The target is a cullin neddylation domain-containing protein from Digenea, and the sequence used here may be just one domain of it.

Target sequence: MPLTPENQVQSITVKESEPERQETRARADENRRYVIEATIVRVMKARKTLGHGQLVVEVIEQLKSRFVPTPVMIKQRIESLIEREFLARMEDDRRVYRYLA

The binder is an antibody Fv, and its starting sequences are: VH: DVQLQESGPSLVKPSQTLSLTCSVTGDSVTGRNWSWIRKFPGNRLEYMGYVRSSGSTYYNPSLKSRISITRDTSKNQYYLDLNSVTTEDTATYYCANVGGVYWGQGTLVTVSA VL: DIVLTQSPATLSVTPGNSVSLSCRASQSIVFFLHWYQQKSHESPRLLIKFADEAMSGIPSRFSGSGSGTDFTLSINSVETEDFGMYFCQQGVSKPFTFGGGTKLEIK

Here is the predicted structure of the unmutated complex.
Amino acid sequence: MPLTPENQVQSITVKESEPERQETRARADENRRYVIEATIVRVMKARKTLGHGQLVVEVIEQLKSRFVPTPVMIKQRIESLIEREFLARMEDDRRVYRYLA
Amino acid sequence: DVQLQESGPSLVKPSQTLSLTCSVTGDSVTGRNWSWIRKFPGNRLEYMGYVRSSGSTYYNPSLKSRISITRDTSKNQYYLDLNSVTTEDTATYYCANVGGVYWGQGTLVTVSA
Amino acid sequence: DIVLTQSPATLSVTPGNSVSLSCRASQSIVFFLHWYQQKSHESPRLLIKFADEAMSGIPSRFSGSGSGTDFTLSINSVETEDFGMYFCQQGVSKPFTFGGGTKLEIK
């Protein structure tokens, strides 16, 4: 039972190379980091000061319909925002953050 | 009140190392993340890198490991070393905190034979 | 690297008139876009962070807007002290990058 060679031969599937797959995953991870960071900024801009536990809860609540960030991902994004001097830890309680206006 | 001031040579020969100092007053050099930014002729700005409060560094890949940013906590200073300079490294060099709120006055460095 | 394209390159304006300066990013940066002013012989001055948050001490005639890839700095009723260079900067993806600048000059 021969297949129709013209249709079979003209169907070309282009596989992503391993470097292309790694680039796609990296870009998706980068976009998630931007979204988590933007959410943290919105929450902190409104709250001015907020403890770590409450910040994690609010970020998860705002994002859960899109994707569920882990507490580790959120902590890493908070640290990145502190590194860029958009947030700071409180001197007398380092588990509390303040928005740097 | 936080103030930053760049110092160093205004003329460097090609292939040499460009070395600049940023003196920080009104804040501790270990209390913030401190950056170097340069502005080329023609108004193009480049973010060169920074040293974190931890002492670790970030460098722009465009500088191809020619860059070193270090600090001296006893003098409250941080430094830029840029190796193997060419005329394309001619620029005004600024120190600034990473947040971009505090800037030095800038120092023009010309790379010329 | 994220490329920021500023337009126009030069903007001539009579004091008292209003202007808008454009910055477009090569990919979405959400709202992580910052505006700097640099006058002749001065250091850059941070005017606006996060697209629309004016820094303390910035005159109310300066405002920012936009998100994603399109951003605008607006100056209502330009004053003579406003002439100089304006740069946008993205602060979300390393290396952090600047736009090519818009020169605001007297007409």
């Amino acid at each position: 039972m021969p297949l129709t060679p013209e249709n079979q031969v003209q169907s070309i599937t282009v596989k992503e190379s391993e470097p292309e797959r790694q680039e796609t995953r990296a870009r998706a991870d980068e976009n998630r980091r931007y979204v988590i960071e933007a959410t943290i900024v919105r929450v902190m801009k409104a709250r001015k000061t907020l403890g770590h536990g409450q910040l994690v809860v609010e970020v998860i609540e705002q994002l859960k319909s899109r994707f569920v960030p882990t507490p580790v991902m959120i902590k890493q994004r908070i640290e990145s925002l502190i590194e860029r001097e958009f947030l700071a830890r409180m001197e007398d309680d380092r588990r509390v953050y303040r928005y740097l206006a | 009140d936080v103030q930053l001031q760049e110092s160093g040579p205004s003329l460097v020969k090609p292939s040499q190392t460009l070395s600049l100092t940023c003196s920080v007053t009104g804040d501790s050099v270990t209390g913030r993340n401190w950056s170097w930014i340069r502005k080329f002729p023609g108004n193009r700005l480049e973010y060169m890198g920074y040293v974190r409060s931890s002492g670790s560094t970030y460098y722009n890949p465009s500088l191809k490991s020619r860059i070193s940013i270090t600090r001296d906590t006893s003098k409250n200073q941080y430094y830029l070393d840029l190796n193997s300079v060419t005329t394309e490294d001619t620029a005004t060099y600024y120190c600034a905190n990473v947040g971009g709120v505090y800037w030095g006055q800038g120092t023009l460095v010309t790379v010329s034979a | 690297d994220i490329v920021l394209t500023q337009s126009p390159a030069t903007l001539s304006v009579t004091p008292g008139n209003s202007v808008s300066l454009s910055c477009r990013a090569s990919q979405s940066i959400v709202f992580f876009l910052h505006w700097y002013q640099q006058k002749s012989h001065e250091s850059p001055r941070l005017l606006i962070k996060f697209a629309d948050e004016a820094m303390s001490g910035i005159p109310s005639r300066f405002s920012g807007s936009g998100s994603g890839t399109d951003f605008t700095l607006s100056i209502n009723s330009v004053e003579t002290e406003d002439f100089g260079m304006y740069f946008c900067q993205q602060g979300v993806s390393k290396p952090f990058t600047f736009g090519g600048g818009t020169k605001l000059e007297i007409k």

The site spans a helical face running from Glu30 to Lys45, a helix end and loop from Leu81 to Phe86, and the tail from Tyr99 to Ala101. Binder residues carry H: for the heavy chain or L: for the light chain, numbered sequentially along each, and unprefixed residues belong to the target. All structures and outcomes here are model predictions, untested by experiment. Each design is built on the best design so far and compared with it.

We begin with L:Val30Tyr, L:Phe31Ala and L:Gly91Tyr. L:Val30 rests on Tyr34 and Ala38, L:Phe31 covers Ala38, Val41 and Arg42, and the L:Gly91 backbone hydrogen-bonds to Arg84. The predicted outcome for engagement of the target is a loss, so the starting design stays. L:Tyr30 reaches Tyr34, Val35 and the Asn31 backbone, and L:Tyr91 adds Phe86, but L:Ala31 holds no lasting contact. Uncovering the nonpolar patch at Ala38 and Val41 may outweigh the additions.

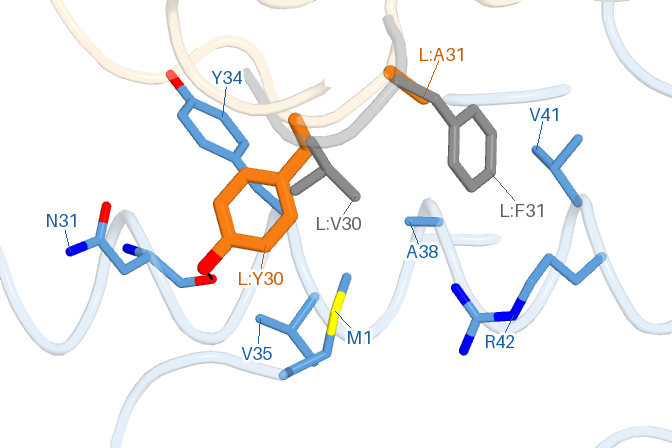
L:Val30Tyr and L:Phe31Ala near Asn31, Tyr34, Val35, Ala38, Val41 and Arg42, with old side chains in gray, new ones in orange and target residues in blue. These views use one predicted model apiece and draw its polar contacts as dashes; the description keeps to bonds found in a majority of the models.

H:Arg32Lys and L:Ser93Ala change two peripheral residues: the arginine only grazes Glu85, and the serine brushes Glu30 and Tyr34. Under these mutations, predicted affinity moves upward, and both are carried forward. H:Lys32 settles against Glu85, the H:Val98 backbone gains a hydrogen bond to it, and L:Ala93 stays marginal. A better fit around Glu85 is plausible, although the pair is not separated.

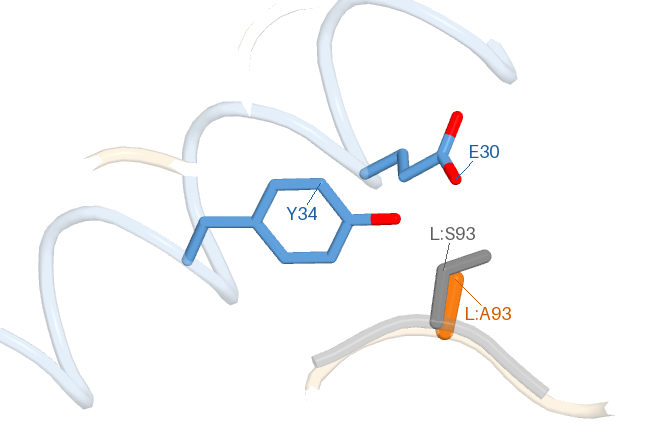
L:Ser93Ala beside Glu30 and Tyr34.

Next come H:Arg52Leu and L:Phe32Ile. The arginine forms a salt bridge with Glu83, and the phenylalanine lies across Glu37, Ala38 and Val41. Checked computationally, this looks like a major downgrade. H:Leu52 still touches Glu83 but cannot pair with its charge, and the smaller L:Ile32 no longer reaches Val41. Either loss could be responsible.

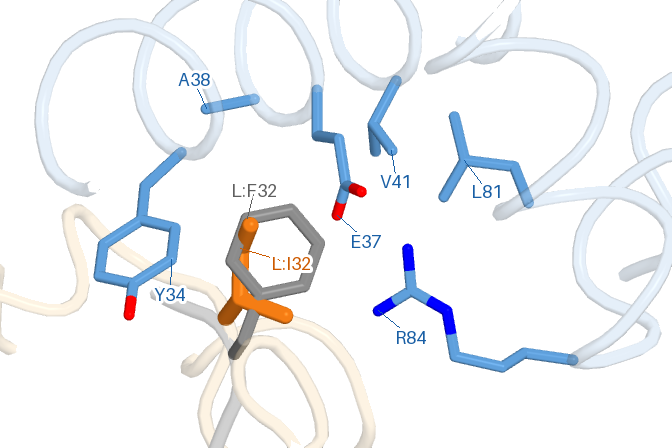
L:Phe32Ile with Tyr34, Glu37, Ala38, Val41, Leu81 and Arg84.

L:Val30Gln, L:Phe50Tyr and L:Glu53Arg are tried together. L:Val30 meets Tyr34 and Ala38, L:Phe50 sits among Val41, Phe86 and Tyr99, and L:Glu53 pairs with Lys45 while hydrogen-bonding to Tyr99. This variant is predicted to bind far less tightly than the best design so far. No reliable bound arrangement emerges, so there are no new contacts to read. Placing a positive charge beside Lys45 and a hydroxyl in a hydrophobic cluster could each be costly.

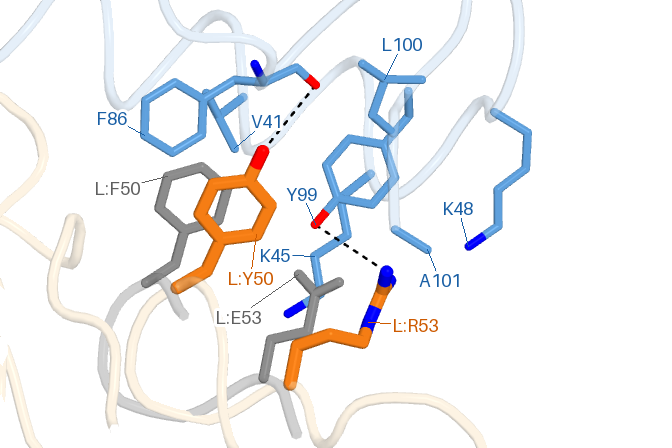
L:Phe50Tyr and L:Glu53Arg with Val41, Lys45, Lys48, Phe86 and Tyr99 to Ala101.

L:Phe96Lys replaces a ring that leans on Arg84. With it in place, modelled binding is stronger, and the mutation is kept. Because it comes alone, it earns the credit, yet L:Lys96 hardly reaches Arg84 and gains no partner. The contacts do not explain this result.

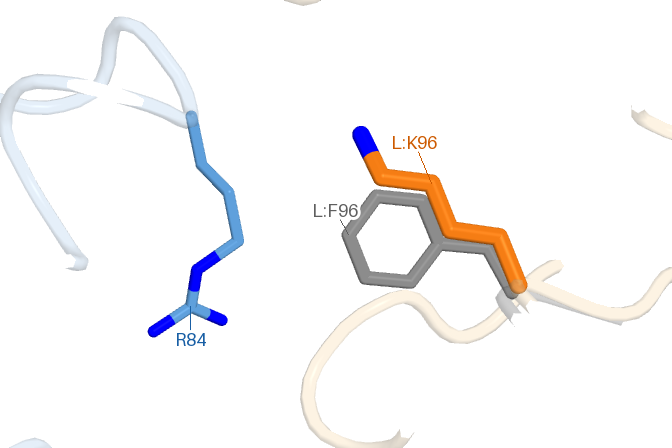
L:Phe96Lys beside Arg84.

Now take H:Tyr50Arg, H:Val98Glu and L:Phe50Leu. H:Tyr50 hydrogen-bonds to Glu83, H:Val98 lies against Arg84 with its backbone bonded to Glu85, and L:Phe50 touches Val41, Phe86 and Tyr99. The computed outcome is a large loss. H:Arg50 does form a salt bridge with Glu83, but H:Glu98 gives up the backbone bond and sits against the like-charged Glu85, while L:Leu50 loses Val41. Charge repulsion and poorer packing may overwhelm the new ion pair.

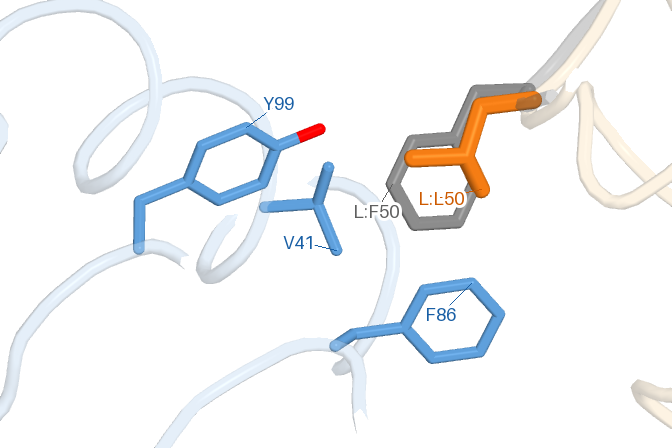
L:Phe50Leu among Val41, Phe86 and Tyr99.

H:Asn33Thr is paired with the reversion L:Lys96Phe. The asparagine hydrogen-bonds to the Glu83 backbone and, through its own backbone, to Glu85, while the lysine just skims Arg84. Under this pair, expected affinity moves downward. H:Thr33 preserves those bonds and L:Phe96 returns to Arg84, but H:Val98 loses its backbone bond to Glu85. Undoing the helpful lysine could be explanation enough, so threonine's own effect remains unknown.

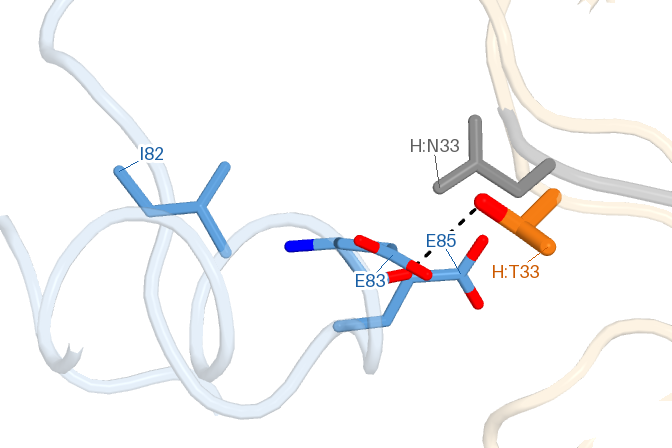
H:Asn33Thr with Ile82, Glu83 and Glu85.

L:Gln27His alters a hydrogen-bond partner of Glu30, and L:Phe50Tyr again alters the ring among Val41, Phe86 and Tyr99. In the computed comparison, this looks like a severe downgrade. Once more, the complex cannot be placed with confidence. The tyrosine is common to both such cases, which suggests its hydroxyl is poorly accommodated, though it never appears alone.

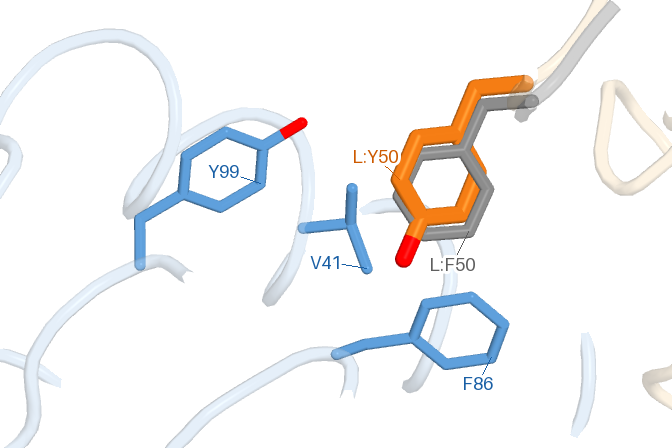
L:Phe50Tyr with Val41, Phe86 and Tyr99.

H:Val101Ile enlarges a residue in the third heavy-chain loop that has no persistent contact with the target. Taken alone, this variant may well bind as tightly as the best design so far, according to the prediction, and it is not adopted. The isoleucine also stays clear of the target. The salt bridge between L:Asp52 and Lys45 disappears, which suggests that it contributes little.

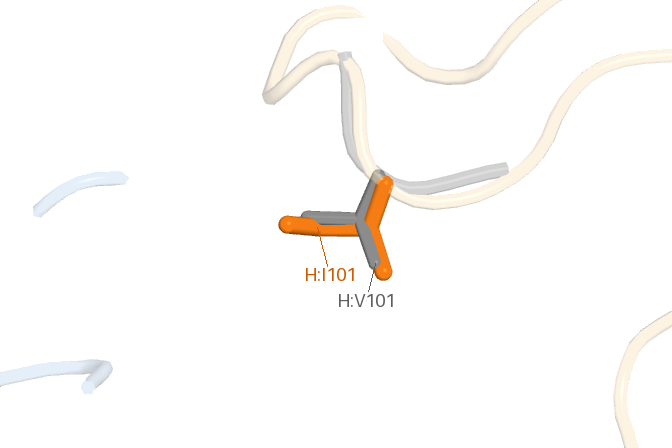
H:Val101Ile, with no target residue close enough to be drawn.

H:Val101Ile is then combined with H:Gly31Ser and L:Phe31Ile. Neither heavy-chain residue steadily touches the target, whereas L:Phe31 covers Ala38, Val41 and Arg42. With these in place, predicted binding is stronger, and all three are carried forward. L:Ile31 keeps Ala38 and Val41 but releases Arg42, the heavy-chain pair stays off the target, and the L:Asp52 salt bridge again goes. Since H:Val101Ile was neutral alone, the other mutations are likelier causes. A compact hydrophobic side chain may suit this patch, but an indirect effect of H:Ser31 is also possible.

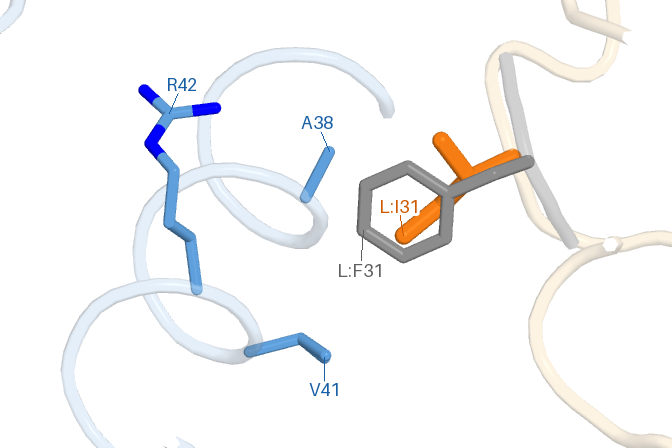
L:Phe31Ile against Ala38, Val41 and Arg42.

H:Lys32Arg, H:Arg52Ser and L:Glu53Asp all affect charged residues, which respectively touch Glu85, pair with Glu83, and engage Lys45 and Tyr99. The predicted outcome is a heavy loss. H:Arg32 draws back from Glu85 and H:Ser52 leaves Glu83 altogether. L:Asp53 retains the salt bridge and hydrogen bond, though it no longer packs against Tyr99. The weakened hold on the acidic pair Glu83 and Glu85 is the likelier cause.

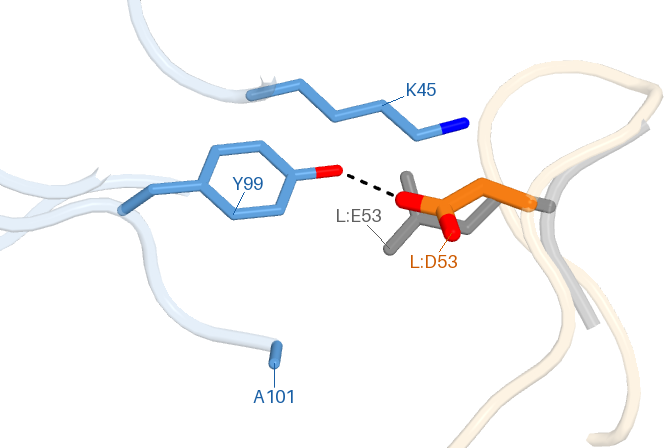
L:Glu53Asp with Lys45, Tyr99 and Ala101.

Another design joins H:Lys32Arg with L:Phe32Lys. The lysine rests on Glu85, and the phenylalanine now spans Tyr34, Glu37, Ala38 and Val41. Under these mutations, modelled affinity moves sharply downward, and no trustworthy complex is obtained. Arginine at H:32 was compatible with a bound arrangement in the starting design, so suspicion falls on L:Lys32. Even with Glu37 nearby, a flexible charged chain probably cannot replace a broad ring.

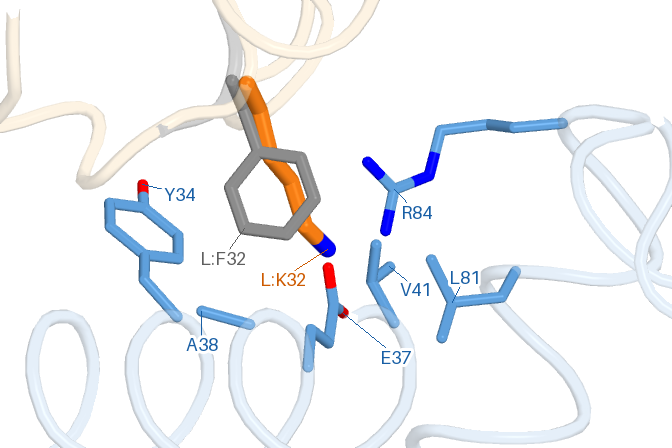
L:Phe32Lys laid onto the earlier design's pose, with Tyr34, Glu37, Ala38, Val41, Leu81 and Arg84.

H:Tyr50Phe removes a hydroxyl from the residue that hydrogen-bonds to Glu83, and L:Ile31Gln changes the one covering Ala38 and Val41. Checked by computation, the pair looks like a downgrade. H:Phe50 touches Glu83 without the hydrogen bond, H:Arg52 packs less against that glutamate, and L:Gln31 keeps only Ala38. Both mutations may matter. As with alanine at L:31, losing Val41 accompanies a poorer result.

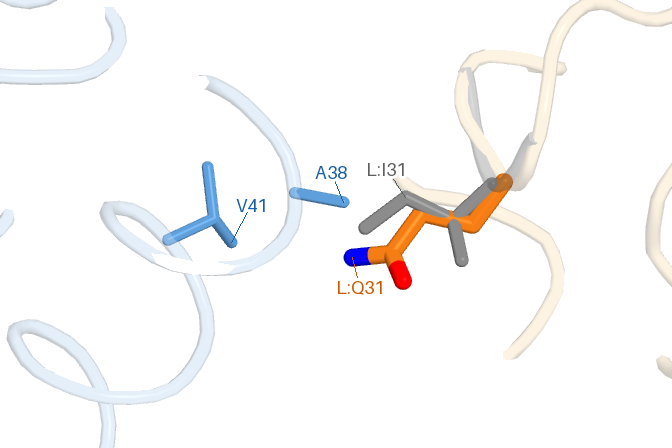
L:Ile31Gln beside Ala38 and Val41.

Consider H:Arg52Lys, H:Val98Asn and L:Gly91Ser. The arginine pairs with Glu83, the valine contacts Arg84 and Glu85, and the glycine now scarcely meets Arg84. This variant is expected to bind much less tightly than the best design so far. Yet H:Lys52 keeps the salt bridge, H:Asn98 trades packing on Arg84 for a bond to the Glu83 backbone, and L:Ser91 reaches Arg84 and Phe86. These contacts hardly account for so large a drop. Arginine's shape or valine's nonpolar packing may matter more than extra hydrogen bonds.

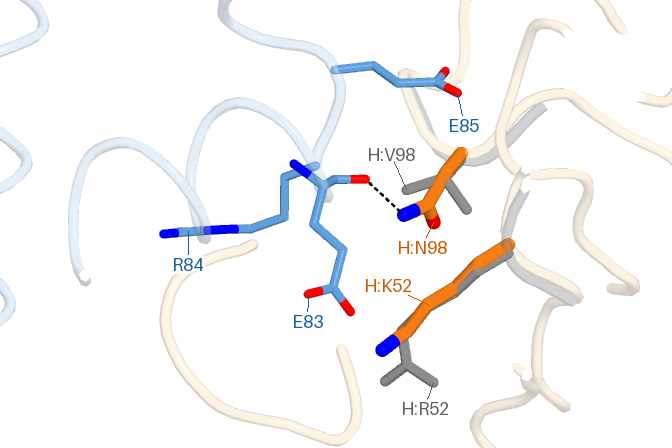
H:Val98Asn and H:Arg52Lys with Glu83, Arg84 and Glu85.

H:Asn97Gly deletes a side chain that hydrogen-bonds to Glu85, while L:Phe50His changes the ring lying among Val41, Phe86 and Tyr99. With both in place, computed binding is far weaker, and the bound arrangement is too uncertain to interpret. Histidine may be too polar for that cluster, although the missing asparagine could matter just as much.

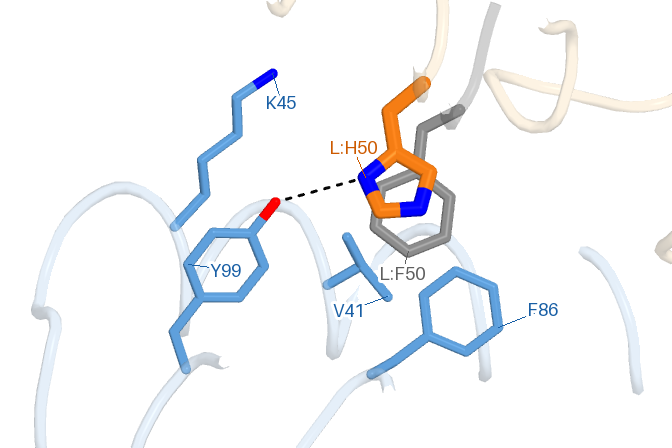
L:Phe50His with Val41, Lys45, Phe86 and Tyr99.

H:Gly99Gln and L:Val30Ile both add bulk. The glycine backbone hydrogen-bonds to Glu85, and the valine rests on Tyr34. The predicted outcome for engagement is a loss. H:Gln99 keeps the backbone bond while adding contacts with Glu85 and Phe86, L:Ile30 gains Val35, and the L:Asp52 salt bridge returns. Nothing in these contacts explains the decline, though the loop may depend on glycine's conformational freedom.

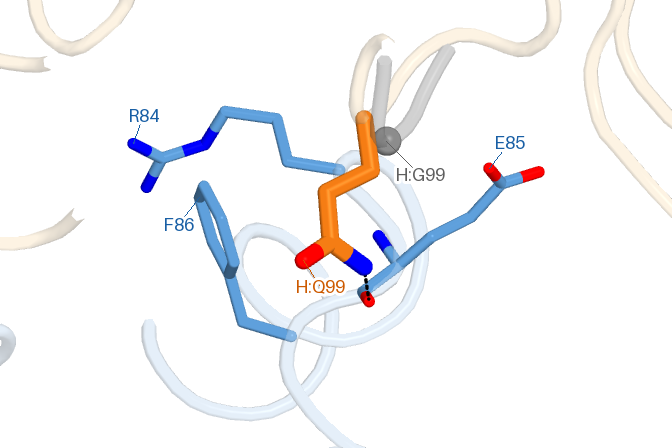
H:Gly99Gln with Arg84, Glu85 and Phe86.

The best design overall therefore carries H:Gly31Ser, H:Arg32Lys, H:Val101Ile, L:Phe31Ile, L:Ser93Ala and L:Phe96Lys. It is predicted to bind far better than the starting design, with a confidently modelled interface.

Final sequences: VH: DVQLQESGPSLVKPSQTLSLTCSVTGDSVTSKNWSWIRKFPGNRLEYMGYVRSSGSTYYNPSLKSRISITRDTSKNQYYLDLNSVTTEDTATYYCANVGGIYWGQGTLVTVSA VL: DIVLTQSPATLSVTPGNSVSLSCRASQSIVIFLHWYQQKSHESPRLLIKFADEAMSGIPSRFSGSGSGTDFTLSINSVETEDFGMYFCQQGVAKPKTFGGGTKLEIK

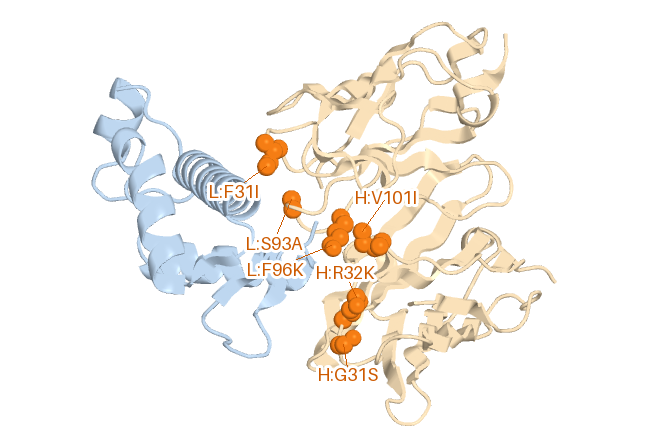
The whole final complex, with the target in pale blue, the binder in pale orange and side chains that differ from the start as orange spheres.

The predictions favor a binder that surrounds the acidic loop with hydrogen-bond donors and positive charge. Glu83 is held by H:Arg52, the H:Tyr50 hydroxyl, L:Lys94 and H:Asn33, and Glu85 by H:Lys32, H:Asn97 and the backbones of H:Asn33, H:Val98 and H:Gly99. Near Arg84, they favor valine at H:98 and, for unclear reasons, lysine over phenylalanine at L:96.

On the neighboring surface, they favor hydrophobic side chains: isoleucine at L:31 over Ala38 and Val41, phenylalanine at L:32 along the helix, and phenylalanine at L:50 among Val41, Phe86 and Tyr99. An acidic residue at L:53 complements Lys45 and Tyr99, whereas the L:Asp52 salt bridge appears dispensable.

The predictions argue against making L:31, L:32 or L:50 polar, shrinking them until they lose Val41, replacing H:Arg52 even with lysine, and putting like charges beside Glu85 or Lys45. Designs that enlarge L:Val30, L:Gly91 or H:Gly99 also fare worse, even when they gain contacts. Most of these preferences come from mutations made in combination, so they are firmer as an overall pattern than as rules for any one position.